Biochemist: Which surface of the target does this nanobody cover?

Structural biologist: It covers a helix, a neighbouring strand and the adjoining loops of arsenate reductase from Ignatzschineria. The structures and all effects on binding are computed predictions, with no assay behind them.

Biochemist: The target sequence is: MIVYGIKNCDTMKKAFTWLDNHKIDYQFQDYRNPPLPAETLLELIDKIGLDQLVNKRSTSWRALSESEKKSVMERSEAVAILQAHPTLIKRPVVVTADQAFVGFSDALYSETFLK

The starting nanobody is: EVQLLESGGGLVQPGGSLRLSCAASGFTTNNLAMSWVRQAPGKGPEWVSGINLVTDFIYYADSVQGRFTISRDNSKNTLYLQMNSLRAEDTAVYYCARSIGSPRRLRETGGGFDSRGQGTLVTVSS

Folding the sequences together gives this model.
Amino acid sequence: MIVYGIKNCDTMKKAFTWLDNHKIDYQFQDYRNPPLPAETLLELIDKIGLDQLVNKRSTSWRALSESEKKSVMERSEAVAILQAHPTLIKRPVVVTADQAFVGFSDALYSETFLK
Amino acid sequence: EVQLLESGGGLVQPGGSLRLSCAASGFTTNNLAMSWVRQAPGKGPEWVSGINLVTDFIYYADSVQGRFTISRDNSKNTLYLQMNSLRAEDTAVYYCARSIGSPRRLRETGGGFDSRGQGTLVTVSS
Repeated sequence: MIVYGIKNCDTMKKAFTWLDNHKIDYQFQDYRNPPLPAETLLELIDKIGLDQLVNKRSTSWRALSESEKKSVMERSEAVAILQAHPTLIKRPVVVTADQAFVGFSDALYSETFLK
Repeated sequence: EVQLLESGGGLVQPGGSLRLSCAASGFTTNNLAMSWVRQAPGKGPEWVSGINLVTDFIYYADSVQGRFTISRDNSKNTLYLQMNSLRAEDTAVYYCARSIGSPRRLRETGGGFDSRGQGTLVTVSS
């Protein structure tokens, strides 16, 4: 299982704490350094959807032009914008063998990892 | 480049104590954990203890639980292992290691680490 994001953000710390407390193993990868490959981003877009994947509450979103805001919501144009502005991607992004999802909540993680 | 330098090893009698240090530099944004790993002569590596660098969660192998204490300097560049109630079975070369994985599951693979130092020898003998 790989957890993508920015290591020192509050939501990431909550996710890591939850996983550690529940004895679930994971690897971490920063999605700025390097930016996610095009193939990985397309997979995330297809599994999660751009509406869920893109953080429209971010400073990075507010800094986009109206043209860029439209373009990042189109599969054919999104990858280049997300690679240039990785903080548009919600965090954490979790990829398991079976699933991909974004964000953290106790309910989401409990449903996903505790059965 | 990543640099890890272990120190503090030596010869000690059973029941004695030692404190190991690891000076660390060159962390990447992907580094999540630090660990102590030991290797006894003729054996494979054994994970001893680990700490999550983001959450400060601490883990110990069952063989050292209650005897060893992992800690970090406030500067976050130095890892320590306080070893108490030492036994002959604790004789090994002790390595400091870093990883991108959670510290809890690194004990089973010598390959889960980004890097490790050259090690410091601990000998427990009467």

Numbering runs sequentially along each chain, without an antibody scheme. Each step modifies the reference, meaning the best design so far. What does N31→D do in the binder's CDR1?

Structural biologist: It is predicted to be helpful and becomes the reference. Both residues hydrogen-bond through their backbone to target K7, so the contacts don't explain the gain. The new negative charge may suit the nearby lysine.

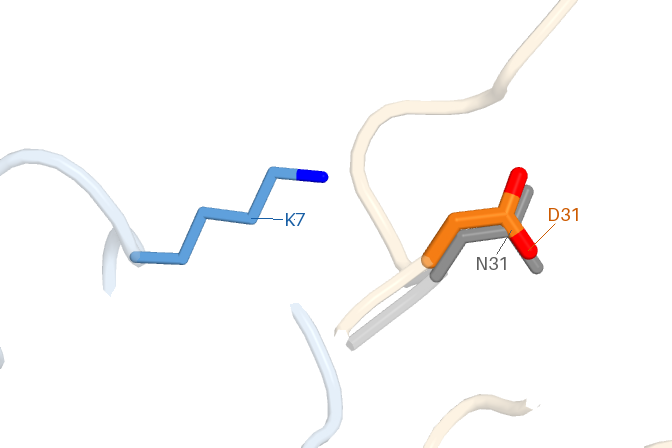
N31→D beside target K7, with the old side chain gray, the new one orange and the target blue. Each close-up shows one of several predicted models, with close polar atoms joined by dashes; only those that persist from model to model count as bonds in the text.

Biochemist: And I100→L/R105→Y, in CDR3?

Structural biologist: The pair is predicted to be helpful, and both are carried forward. Position 100 keeps its backbone hydrogen bond with target F28. Position 105 trades packing and a salt bridge with target D25 for packing and a hydrogen bond with Q27. Binder T29 also switches its hydrogen bond from target K7 to D30. Neither change can be credited alone.

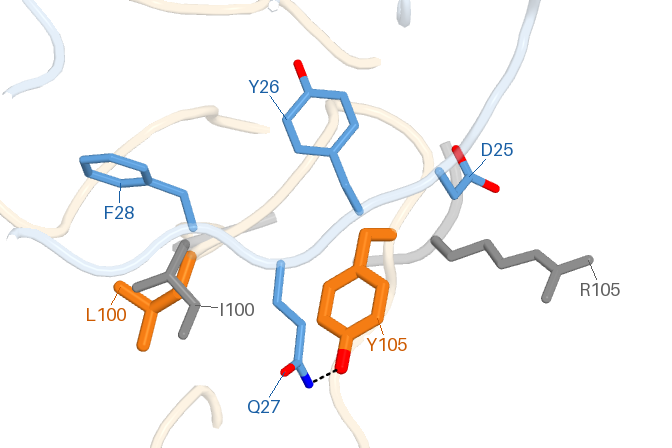
I100→L/R105→Y with target D25, Y26, Q27 and F28.

Biochemist: What about R104→A in the same loop?

Structural biologist: That is predicted to be harmful, so the reference stands. The arginine forms a salt bridge with target D25 and a hydrogen bond to the backbone of K23. Alanine only grazes D25, probably lacking the reach and charge to substitute.

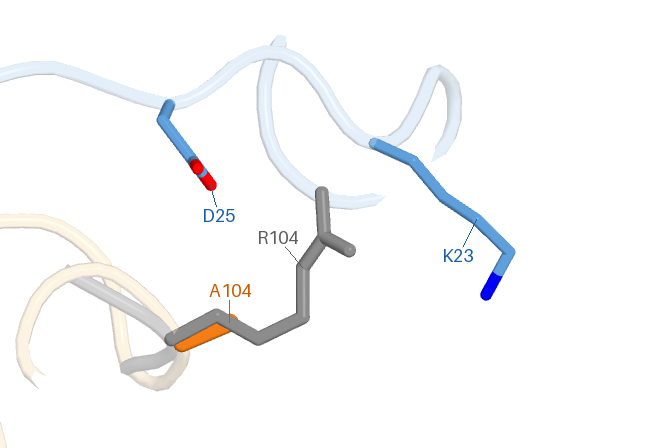
R104→A with target K23 and D25.

Biochemist: How does G101→E/Y105→R fare, also in CDR3?

Structural biologist: It is predicted to be very harmful. In the reference, G101 lightly brushes target Y26, Q27 and F28, and Y105 hydrogen-bonds to Q27. The variant cannot be placed reliably on the target. Glutamate might crowd the strand, but this step cannot separate the two changes.

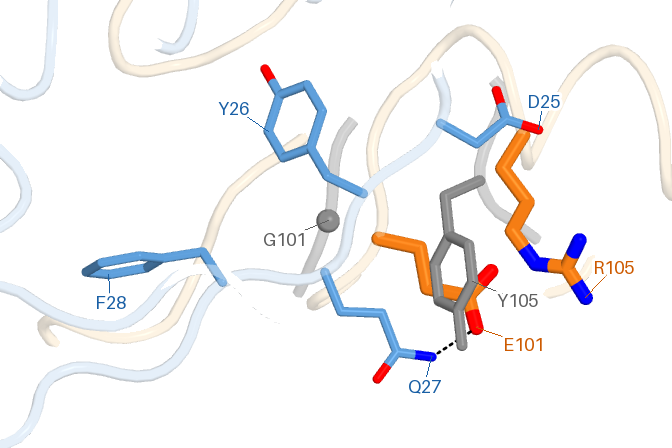
G101→E/Y105→R with target D25, Y26, Q27 and F28.

Biochemist: And G101→A by itself?

Structural biologist: Harmful, according to the prediction. Alanine rests against target Q27 and some contacts appear elsewhere, but binder S102 loses its hydrogen bond to target D25. The loop may need glycine's small size or backbone freedom.

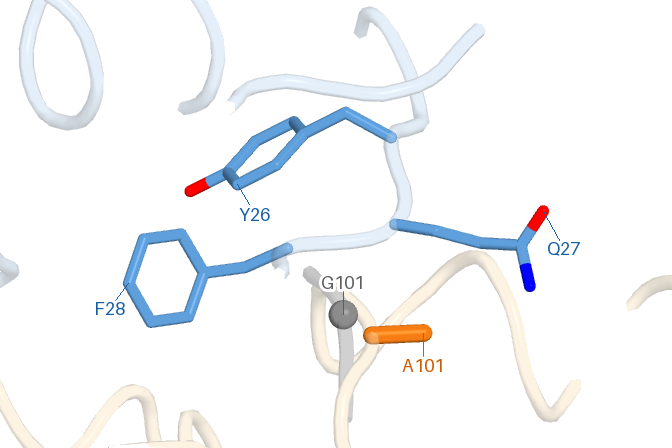
G101→A with target Y26, Q27 and F28.

Biochemist: What happens with F57→N in CDR2?

Structural biologist: This change is predicted to be helpful and joins the reference. Phenylalanine lies against D20 and N21 on the target helix, whereas asparagine hydrogen-bonds to T17. Binder Y59 moves its hydrogen bond from the backbone of target D20 to N21, binder T55 gains contact with target K13, and binder T29 returns to target K7. A smaller, polar side chain plausibly suits this polar patch better.

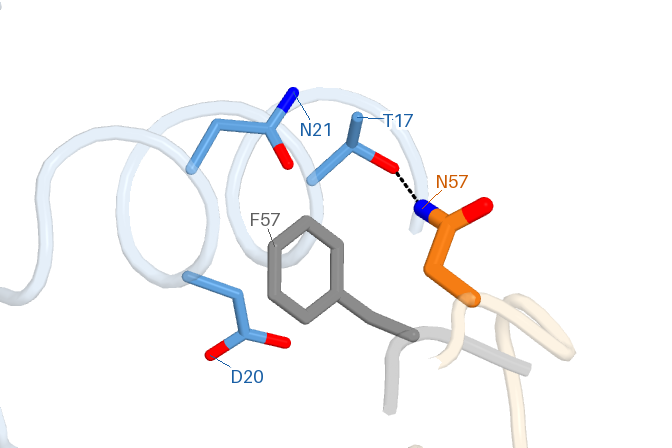
F57→N with target T17, D20 and N21.

Biochemist: Back in CDR3, what does G101→Q do?

Structural biologist: It is predicted to be strongly harmful. Glutamine makes fuller contact with target Q27 than glycine does, but the backbone hydrogen bond between binder L100 and target F28 disappears. Binder R107 also comes near the like charge of target K23. Fitting the side chain in seems to disturb the pairing with the strand.

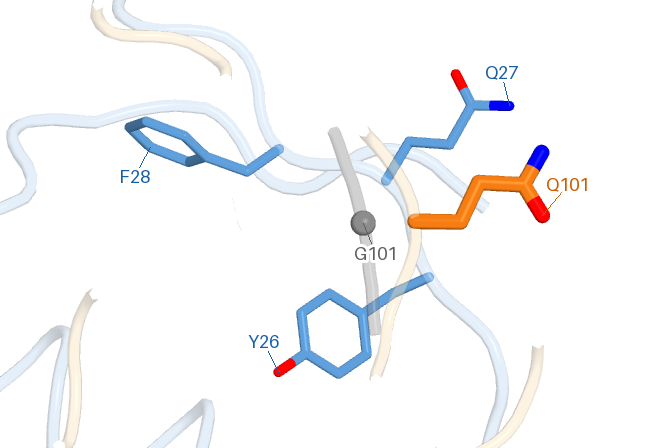
G101→Q with target Y26, Q27 and F28.

Biochemist: And G101→R?

Structural biologist: Also very harmful in the prediction. Unlike glycine, arginine forms a salt bridge with target D25 and leans on Q27. However, binder L32 loses contact with target F16, and binder V54 with target K13. The local gain apparently comes at the expense of packing against the helix.

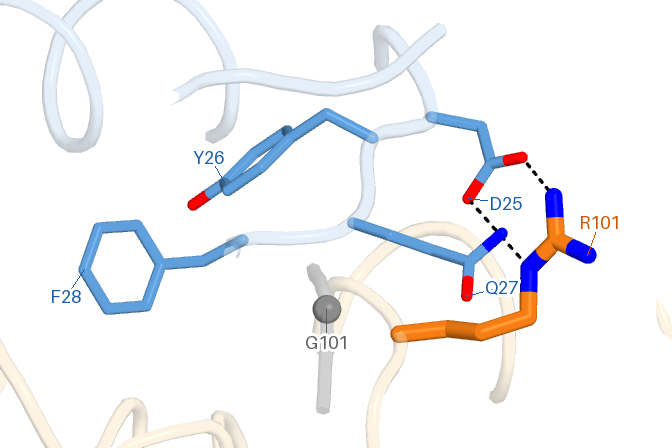
G101→R with target D25, Y26, Q27 and F28.

Biochemist: How about N57→S in CDR2?

Structural biologist: Serine is predicted to be harmful, so asparagine stays. The hydrogen bond to target T17 goes, and no lasting contact replaces it. Serine is polar too, but is probably too short to span the gap.

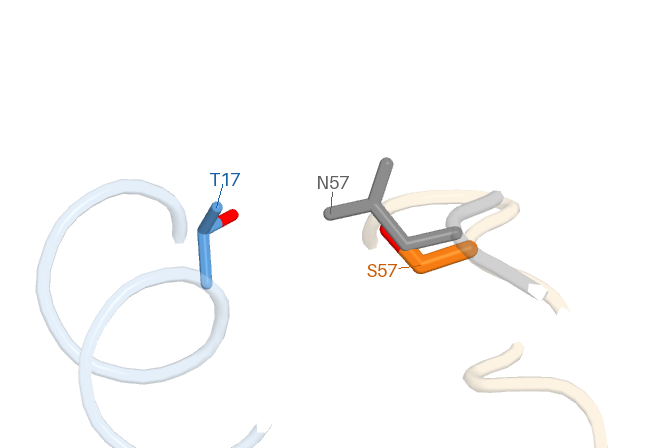
N57→S with target T17.

Biochemist: What follows from T55→S, nearby?

Structural biologist: It is predicted to be very harmful. Threonine sits against target K13 and F16, while serine holds no stable contact, and the binder shifts. Binder T29 and D31 lose their bonds to target K7, and binder N30 its bond to target D30; N30 and D31 engage target K13 instead. Threonine's extra methyl group may help seat the whole interface.

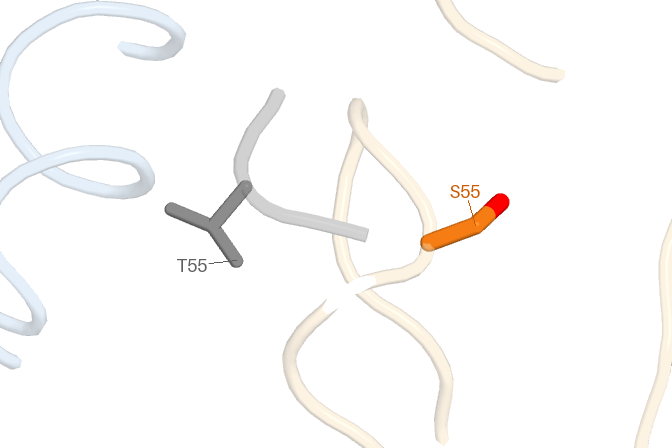
T55→S, with the old binder laid onto the new pose.

Biochemist: And Y105→E in CDR3?

Structural biologist: That is predicted to be harmless, about level with the reference, which keeps tyrosine. In the current reference the ring lies against target D25, and glutamate puts a like charge near that aspartate. The contacts don't explain why this is tolerated.

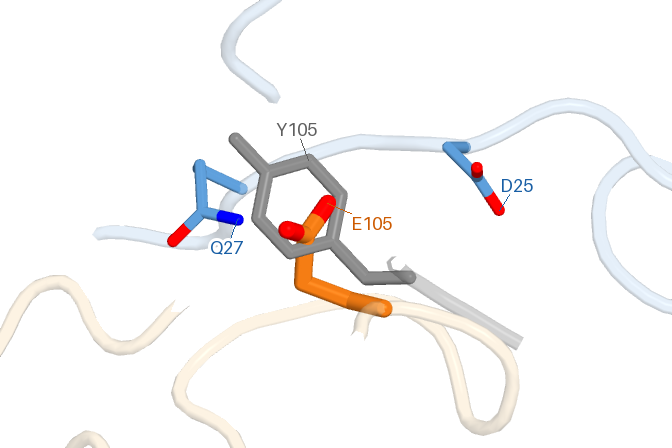
Y105→E with target D25 and Q27.

Biochemist: What does R104→P do next door?

Structural biologist: Proline is predicted to be severely harmful. Arginine rests on target K23 in this reference, while proline hardly reaches D25. Among other rearrangements, binder N57 loses its bond to target T17 and binder T55 its contact with target K13. Like alanine, proline removes the long charged side chain, and its rigid backbone may also distort the loop.

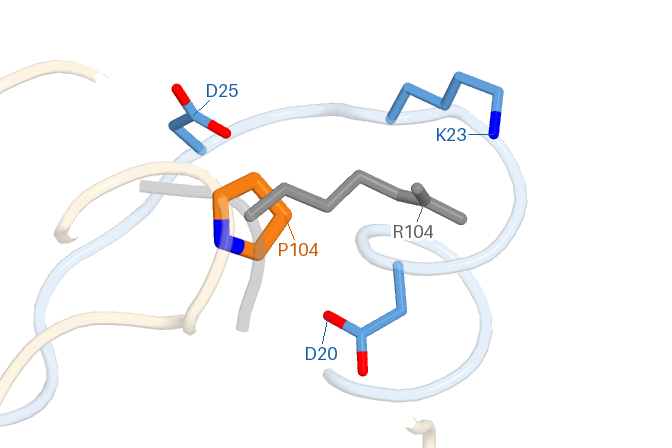
R104→P with target D20, K23 and D25.

Biochemist: How does S102→R compare, in the same loop?

Structural biologist: The prediction is harmless, with no real gain, so serine stays. Serine hydrogen-bonds to target D25 and the backbone of Y26. Arginine gives up the bonds to Y26 but forms a salt bridge with D25 and spreads across D20, K23 and Y26. The two sets of contacts may roughly balance.

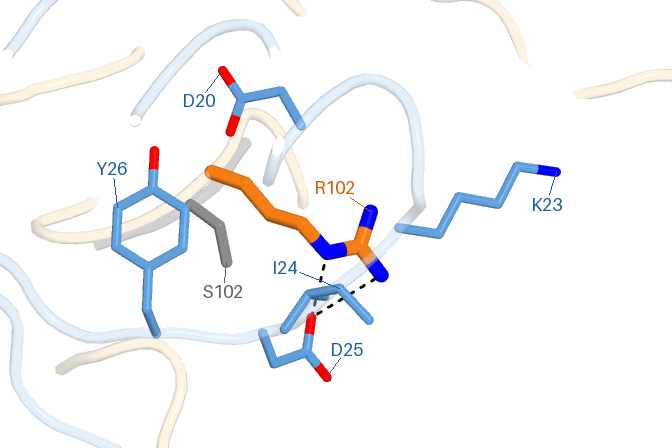
S102→R with target D20, K23, I24, D25 and Y26.

Biochemist: What about L32→Y/R104→K, in CDR1 and CDR3?

Structural biologist: Together they are predicted to be very harmful. In the reference, L32 nestles among target F16, Y26 and F28, and R104 contacts target K23. The variant has no trustworthy docked arrangement. Tyrosine could be too bulky for that aromatic patch, though the lysine may also contribute.

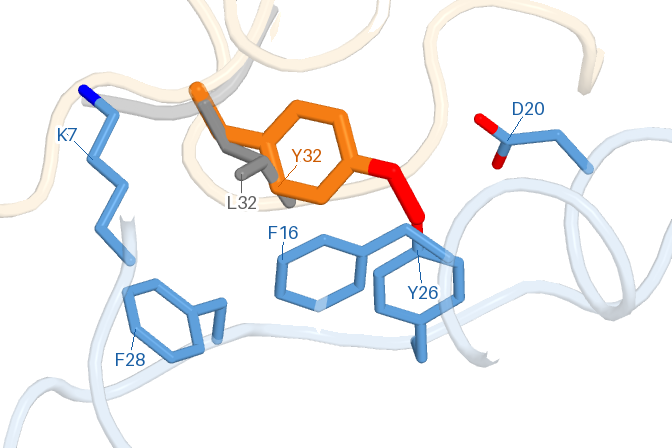
L32→Y with target K7, F16, D20, Y26 and F28.

Biochemist: And G101→W/S102→G in CDR3?

Structural biologist: This pair is predicted to be harmful. Tryptophan covers target D25, Y26 and Q27, far more contact than glycine makes. Position 102 keeps only its backbone bond to target Y26, and binder L100 loses its bond to target F28. Added packing apparently fails to repay the lost bonds, though neither change is isolated here.

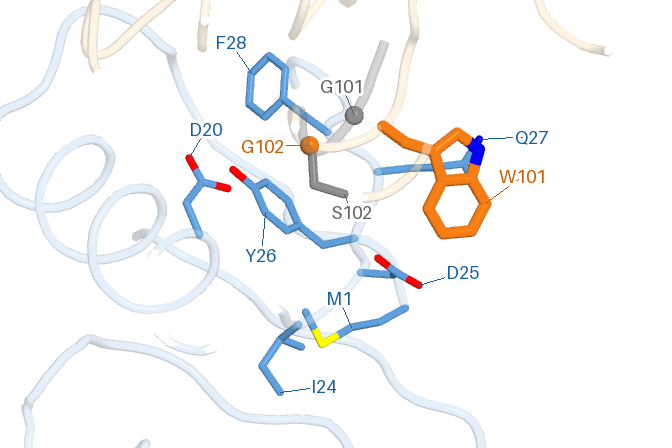
G101→W/S102→G with target residues including D25, Y26, Q27 and F28.

Biochemist: Which design is best overall?

Structural biologist: The one carrying N31→D/F57→N/I100→L/R105→Y. It is predicted to be far better than the start, and its interface is modelled with confidence.

Its sequence is: EVQLLESGGGLVQPGGSLRLSCAASGFTTNDLAMSWVRQAPGKGPEWVSGINLVTDNIYYADSVQGRFTISRDNSKNTLYLQMNSLRAEDTAVYYCARSLGSPRYLRETGGGFDSRGQGTLVTVSS

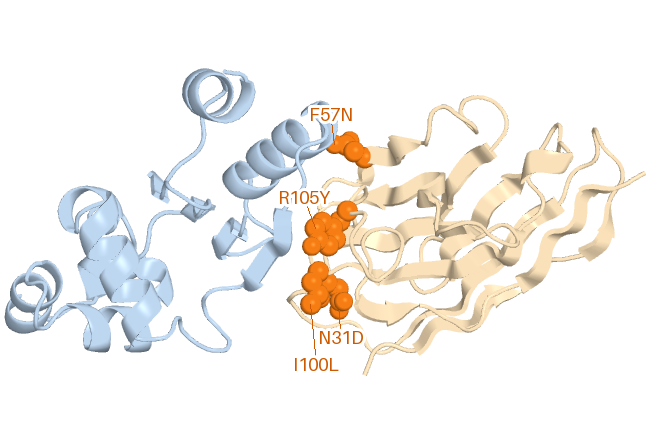
The final complex, with the target pale blue, the binder pale orange and the side chains that differ from the start as orange spheres.

Biochemist: So what does this target want from a binder?

Structural biologist: The predictions favor compact nonpolar packing, with binder L32 against target F16, Y26 and F28, and binder V54 and T55 against target K13 and F16. Around that they favor polar contacts: CDR1 hydrogen bonds to target K7 and D30, with aspartate at binder position 31, and an asparagine at 57 that reaches target T17. Binder N52 and Y59 add bonds to target D20 and N21.

In CDR3, they favor backbone pairing of positions 100 and 102 with target F28 and Y26, glycine between them, and arginine at 104. Leucine at 100 and tyrosine at 105 are favored as a pair, although 105 tolerates glutamate and 102 tolerates arginine.

They argue against shortening binder T55 or N57 to serine, putting alanine or proline at 104, or adding a side chain at 101, even one that gains contacts of its own.